The binder covers a mixed surface on its target, an ABM domain-containing protein, where helices and strands together present a patch of hydrophobic side chains, with charged and polar residues among and around them. The binder is a nanobody, and both chains are numbered sequentially as shown.

Target sequence: MKSKYLYYGKLTAKLGYREELLSILLEASKMVSSAKGCQLYVLGKEENDLNSIYITEIWDSKSDHDDSLNIEEVRNLIKKAMPILEKQPEKGKEIEILGGIGIE

Starting nanobody: QLQLQESGPGLVKPSETLSLTCTVSGGPIYVPNYVWSWIRQPPGKGLEWIGHIFHDGSTKYNPSLENRVTISVDTSKNQFSLKLSSVTAADTAVYYCARFRMISPIILYMDYRGQGTLVTVSS

In silico complex, binder last:
């Protein structure tokens, strides 16, 4: 049985590139908004980490999430973002959703 | 268990082409959501990304090297390779092949790396 899937990650831009990174990530959010199973794609910042953007995603299943990454336009966004990242991204967290409000 | 192994000459003369092969075992190379990469570490310096090849054969190279770099894949041998032309002493480094997993748009996570092979460019 498939469970709903949450991904939580972080990207850190080089100094002076946070707004460009945000623009690229907002473009990514538009691409995934119409993907099968995408329920939420939210970008945020933390008060004490001004060069990082935090990404929260919720999908109907892990397979729907994985399938969304096969889109050529996503690969093009990766190419645009790589030069402006300060460091290699951390893996983040892949979470099975056990329930809650605001999701099915 | 997936394993990556670099192979190729450890000594290359200046102006020649550096040629390395990465053999992938324990899993197929033609898999969506993974990128296959070459990276290097010059003596006393940090890691430098050379380029990626996606499972569909498309490539992206470090702009500082792109005029000299070709990365290719041979799915029948489960290998991908690096050619770096017109080498100089500045190209002396430990070369690694690696696999990155695409986890989110823009998030690539290195989940496997080879042990590395030293390539020295010397007369």
């Amino acid at each position: 049985m498939k469970s709903k899937y949450l991904y939580y990650g972080k990207l850190t831009a080089k100094l002076g590139y946070r707004e460009e990174l945000l623009s690229i990530l907002l473009e990514a959010s538009k691409m995934v908004s119409s993907a099968k199973g995408c329920q939420l794609y939210v970008l945020g910042k933390e008060e004490n980490d001004l060069n990082s953007i935090y990404i929260t995603e919720i999908w109907d299943s892990k397979s729907d999430h994985d399938d969304s990454l096969n889109i050529e336009e996503v690969r093009n966004l990766i190419k645009k973002a790589m030069p402006i990242l300060e460091k290699q991204p951390e893996k983040g967290k892949e979470i099975e959703i056990l329930g809650g409000i605001g999701i099915e | 268990q997936l394993q990556l192994q670099e192979s190729g000459p450890g000594l290359v003369k200046p102006s020649e082409t550096l040629s390395l092969t990465c053999t992938v075992s324990g899993g197929p190379i033609y898999v969506p959501n993974y990128v296959w990469s070459w990276i290097r570490q010059p003596p006393g310096k940090g890691l430098e990304w050379i380029g990626h090849i996606f499972h569909d054969g498309s490539t992206k190279y470090n702009p500082s090297l792109e005029n000299r770099v070709t990365i290719s894949v041979d799915t029948s041998k489960n290998q991908f390779s690096l050619k770096l032309s017109s080498v100089t002493a500045a190209d002396t480094a430990v070369y690694y092949c690696a696999r990155f997993r695409m986890i989110s748009p823009i998030i690539l996570y290195m989940d496997y790396r080879g042990q590395g092979t030293l390539v020295t460019v010397s007369s």

At the start, the nanobody's CDR3 lies against both strands and helices, while CDR1, CDR2 and framework residue W49 meet the helices. Each mutant is compared with the parent, the best design up to that point. All structures and outcomes here are computed predictions, untested by experiment.

## Mutant 1: M102->F

What happens when a flexible CDR3 methionine becomes aromatic?

Result: With M102->F, predicted affinity decreases. M102 rests against target L69, whereas the mutant cannot be placed reliably on the target. A rigid ring may fit less well than a chain that can bend. Methionine stays.

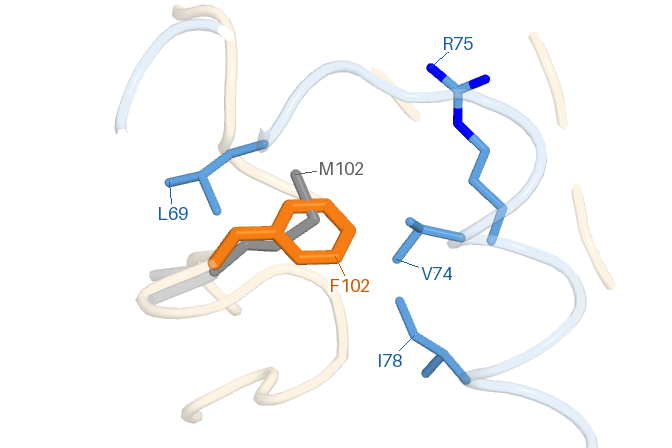
M102->F near target L69, V74, R75 and I78, with the old side chain gray, the new one orange and target residues blue. In every panel, a dashed line is a polar contact in that particular model; the text follows the consensus of the predictions, so the two can differ.

## Mutant 2: I106->M

How does an unbranched hydrophobic side chain compare with a branched one in CDR3?

Result: I106->M makes the modelled interaction much weaker. Isoleucine nestles among target L11, I24, L25, L77 and A81. The mutant has no dependable bound structure, but since both residues are nonpolar, shape probably matters here.

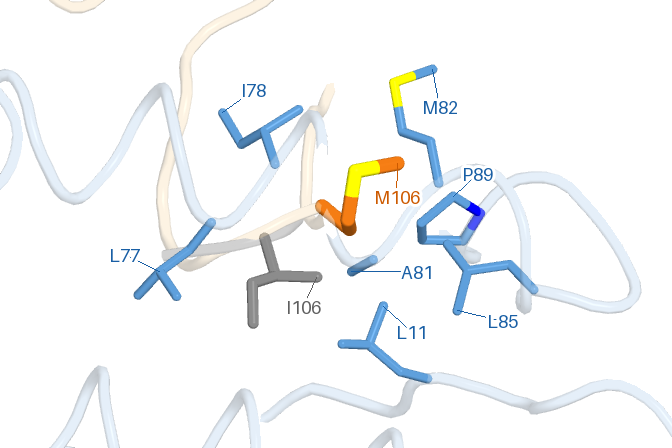
I106->M among target L11, L77, I78, A81 and M82.

## Mutant 3: S104->L

What if the small, polar serine in CDR3 becomes a larger, nonpolar leucine?

Result: S104->L is far inferior by the score. Serine sits against target Y7 and hydrogen-bonds to target E57, both on strands. Leucine cannot make that bond and may be too bulky, although its position remains uncertain.

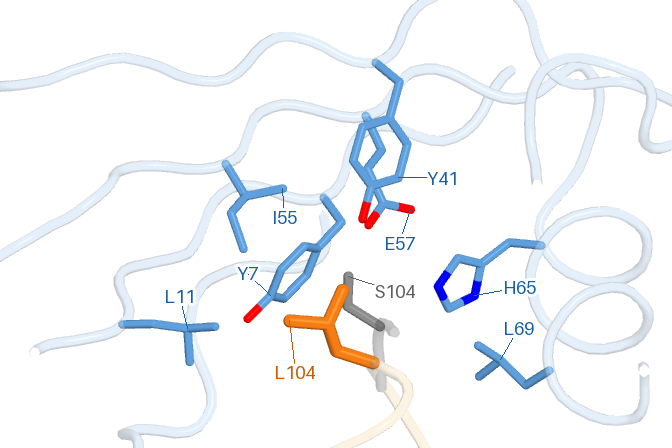
S104->L with target Y7, Y41, I55 and E57.

## Mutant 4: S104->R

How does a positive charge fare at the same position, near target E57?

Result: Predicted affinity decreases sharply with S104->R. Arginine could in principle pair with the glutamate, but no trustworthy arrangement of the complex emerges. Taken with leucine, this suggests limited room beside target Y7.

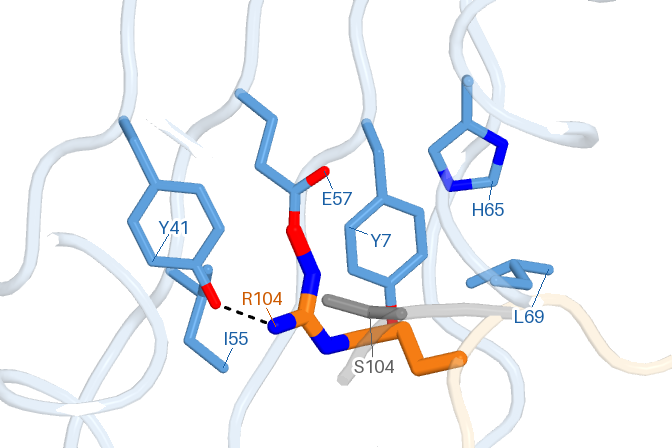
S104->R with target Y7, Y41, E57 and H65.

## Mutant 5: Y109->Q

What does exchanging a CDR3 aromatic ring for an amide do?

Result: The modelled interaction gets much weaker with Y109->Q. Tyrosine lies against K91 in a target loop. The mutant's contacts cannot be read with confidence, but glutamine plausibly offers the lysine's long chain less surface.

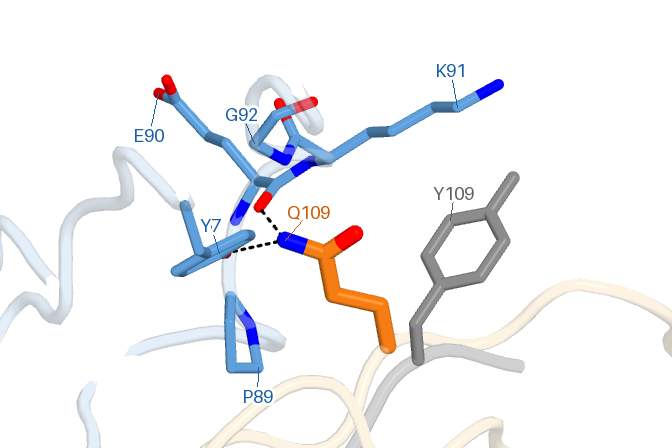
Y109->Q beside target P89, E90 and K91.

## Mutant 6: P32->R

What follows when a CDR1 proline gives way to a long, charged side chain?

Result: P32->R increases predicted affinity. Proline only grazes target N70, while arginine lies against target D67 and forms a salt bridge with it, a likely source of the gain. Elsewhere, binder N33, N62 and I103 pick up target L69, P83 and E94 respectively, and binder I106 loses target A81. This mutant becomes the parent.

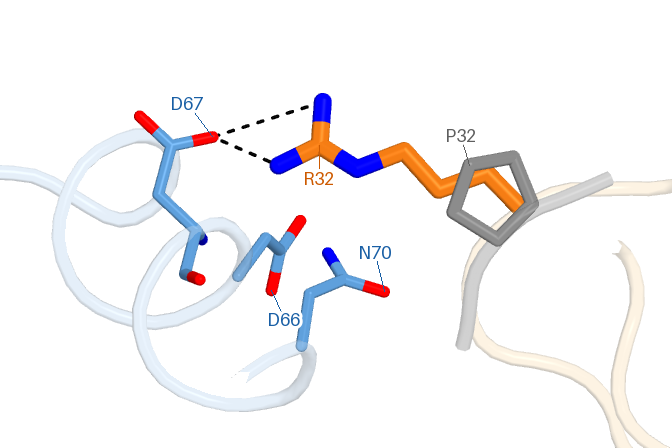
P32->R beside target D66, D67 and N70.

## Mutant 7: P105->K

And what if the CDR3 proline takes a positive charge?

Result: P105->K is inferior by the score. In this parent, proline touches target V32 and L69. Lysine instead meets target A28, S68 and V74, hydrogen-bonding to S68, while binder N33 loses its hydrogen bond to target N70. Placing a charge in largely nonpolar surroundings may cost more than the new bond returns.

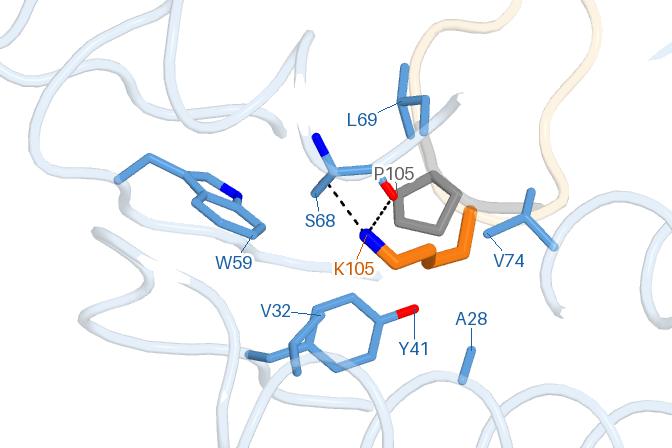
P105->K among target A28, V32, S68, L69 and V74.

## Mutant 8: S58->G

What is the effect of removing a CDR2 side chain altogether?

Result: With S58->G, the modelled interaction gets stronger. Serine hydrogen-bonds to target R75 and glycine makes no lasting contact, so the contacts do not explain the gain. Glycine's backbone freedom might suit the loop. The change is carried forward alongside R32.

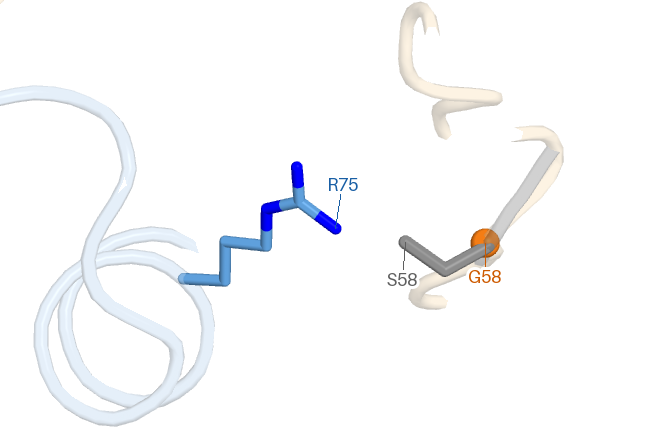
S58->G next to target R75.

## Mutant 9: S104->D

How does a short acidic residue compare with the CDR3 serine?

Result: Predicted affinity decreases with S104->D. Aspartate trades serine's contacts with target Y7 and E57 for packing and a hydrogen bond with target Y41. Its negative charge also sits near that of E57, and repulsion probably outweighs the new bond. Serine remains.

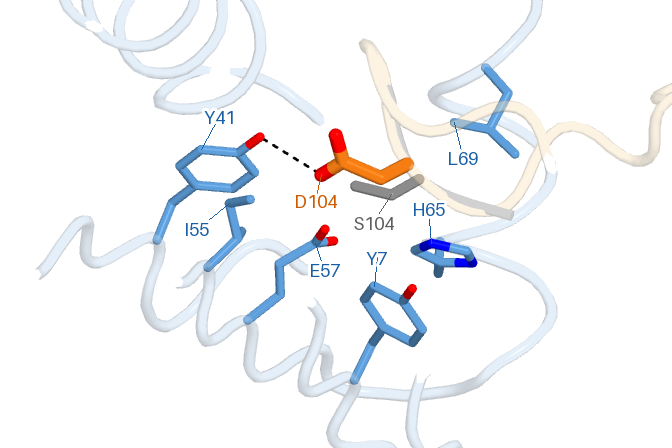
S104->D with target Y7, Y41 and E57.

## Mutant 10: H52->Q

What happens when a lightly engaged CDR2 histidine becomes glutamine?

Result: By the score, H52->Q is inferior to the parent. Both residues merely brush target I78 and M82, leaving the difference unexplained by contacts.

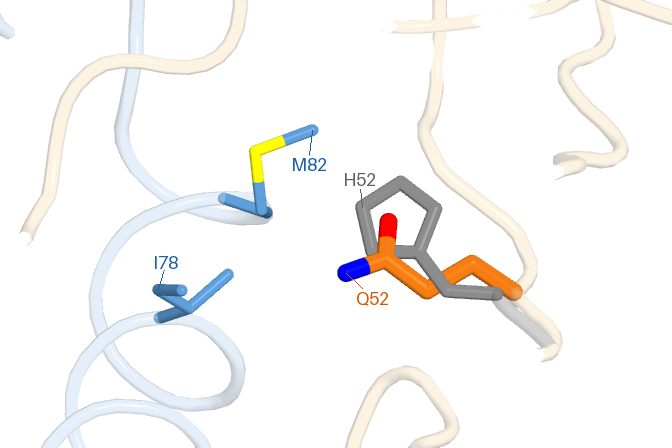
H52->Q near target I78 and M82.

## Mutant 11: F54->T

What if a small polar residue replaces the phenylalanine in CDR2?

Result: F54->T brings a large decrease in predicted affinity. The ring lies against target R75, which threonine scarcely reaches. Aromatic faces pair well with arginine, so that loss is a likely cause. CDR1 also loosens: R32 loses its packing against target D67, and N33 its contacts with target L69 and N70.

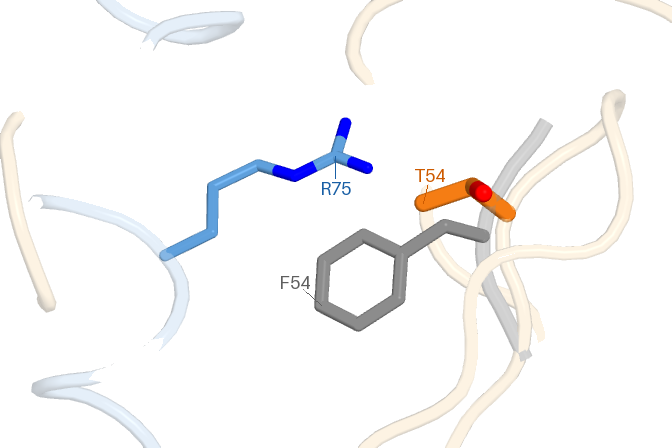
F54->T beside target R75.

## Mutant 12: L108->I

What comes of moving the branch point in a CDR3 side chain?

Result: The modelled interaction gets weaker with L108->I. Isoleucine keeps leucine's contact with target I78 and adds target M82. Other contacts shift both ways, with binder R32 and N62 losing packing against target D67 and P83. The new shape may nudge the binder's seating, though no single contact explains the outcome.

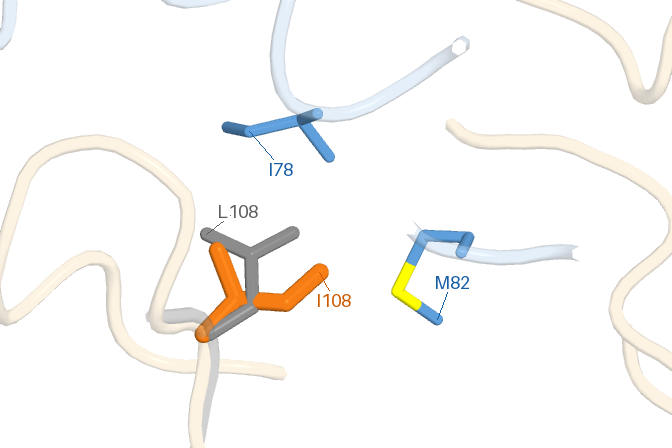
L108->I against target I78 and M82.

## Mutant 13: K60->I

How does a hydrophobic residue fare in place of a charged one in CDR2?

Result: K60->I is superior by the score. In the parent, lysine forms a salt bridge with target E72, hydrogen-bonds to target N76 and lies along target R75 and K79. Isoleucine gives up the polar bonds, keeps the packing and adds target I78. Nonpolar coverage of this helix appears to be worth more here. The new parent carries R32, G58 and I60.

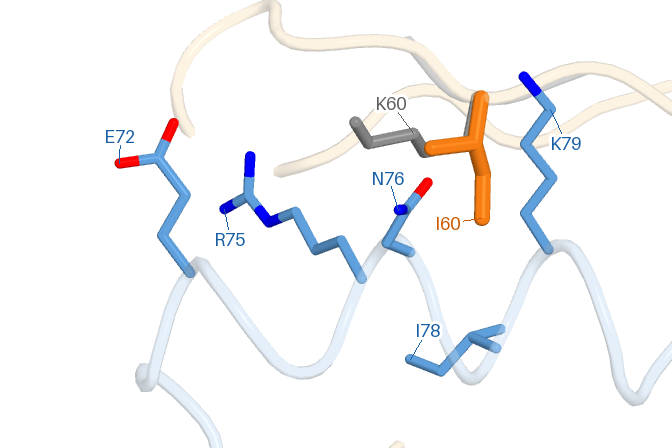
K60->I with target E72, R75, N76, I78 and K79.

## Mutant 14: R101->M

What does removing a positive charge from CDR3 do?

Result: R101->M leaves predicted affinity about the same. Arginine pairs with target E94 but also lies near the like charges of target K62 and K91; methionine just skims K91. Lost attraction and relieved repulsion may cancel. The parent keeps arginine.

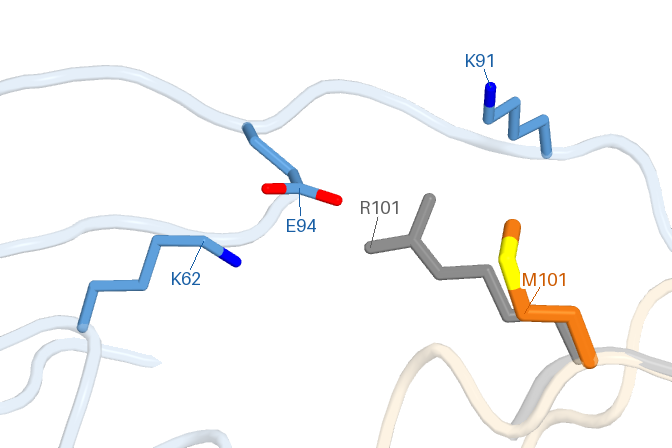
R101->M near target K62, K91 and E94.

## Mutant 15: I103->L

How does leucine compare with its isomer at this CDR3 position?

Result: I103->L is roughly level with the parent by the score. Both residues touch target Y7 and K91 and make a backbone hydrogen bond to target H65, which probably explains the tie. The change is not kept.

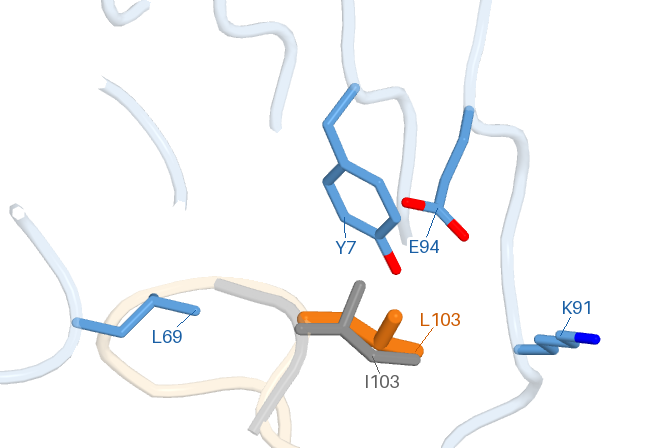
I103->L with target Y7, L69, K91 and E94.

## Mutant 16: I103->V

And what if that side chain is shortened by one carbon?

Result: The modelled interaction is essentially unchanged with I103->V. Valine loses target K91 but retains target Y7 and the backbone bond to target H65, suggesting that these matter more. Contacts lost by binder N33 and I106 carry no evident cost. Isoleucine stays.

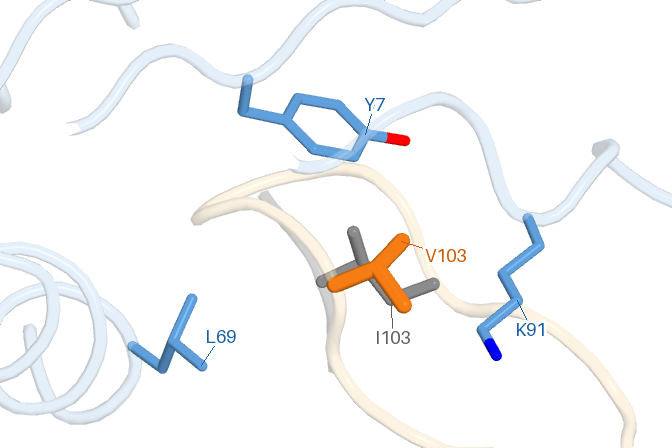
I103->V with target Y7, L69 and K91.

## Mutant 17: Y109->D

What does an acidic CDR3 residue do beside target E90 and K91?

Result: Y109->D decreases predicted affinity. Tyrosine rests on both of those residues, whereas aspartate hydrogen-bonds to target Q88 and forms no salt bridge with the lysine. As with glutamine, losing the ring's broad surface is the likely cost.

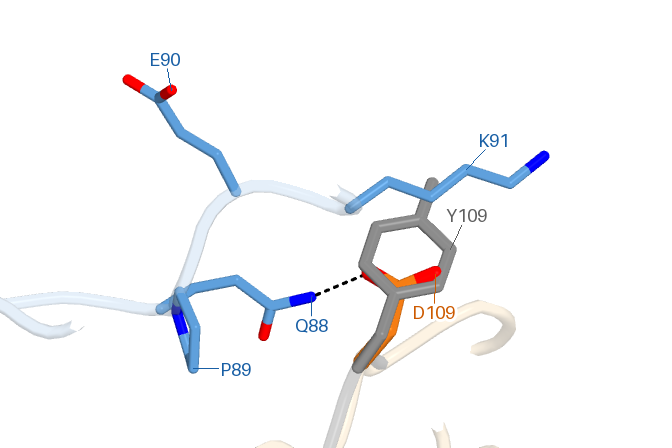
Y109->D beside target Q88, P89, E90 and K91.

## The best design

Mutant 13, combining P32->R, S58->G and K60->I, is the best overall. It is far superior to the start by the score, and its interface is predicted with confidence.

Final nanobody: QLQLQESGPGLVKPSETLSLTCTVSGGPIYVRNYVWSWIRQPPGKGLEWIGHIFHDGGTIYNPSLENRVTISVDTSKNQFSLKLSSVTAADTAVYYCARFRMISPIILYMDYRGQGTLVTVSS

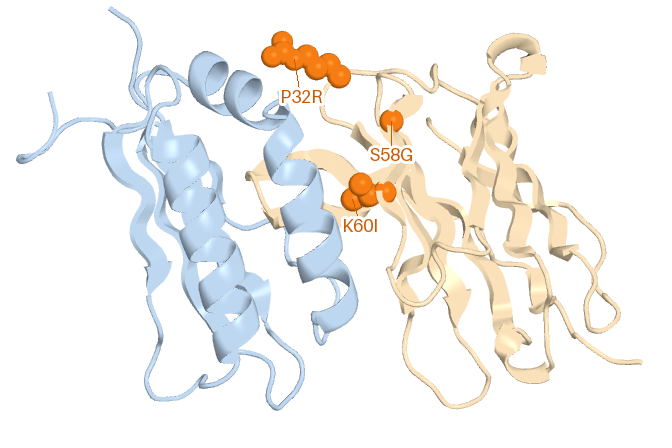
The whole final complex, with the target pale blue, the binder pale orange and the side chains that differ from the start as orange spheres.

## What this target wants

The predictions favor a closely fitted, mostly hydrophobic CDR3. Binder I106 occupies the patch around target L11, L25 and L77, while binder M102 and P105 cover target L69 and binder L108 meets target I78. Binder I107, never varied, lies against the strands. Position 104 does best with a small, neutral serine bonded to target E57, and position 109 with an aromatic ring against target K91. Positions 101 and 103 tolerate the nonpolar replacements tried.

Along the helices, the predictions favor a positive charge at binder position 32 for target D67, an aromatic ring at 54 for target R75, and a hydrophobic side chain at 60 reaching target I78. They also prefer histidine at 52 and glycine at 58, for reasons the contacts leave open.

In the binder, they argue against bulk or charge at 104, lysine at 105 and removal of the rings at 54 and 109. Even swapping one hydrophobic residue for another at 102, 106 or 108 lowers predicted affinity, so this surface appears to select for shape as well as hydrophobicity.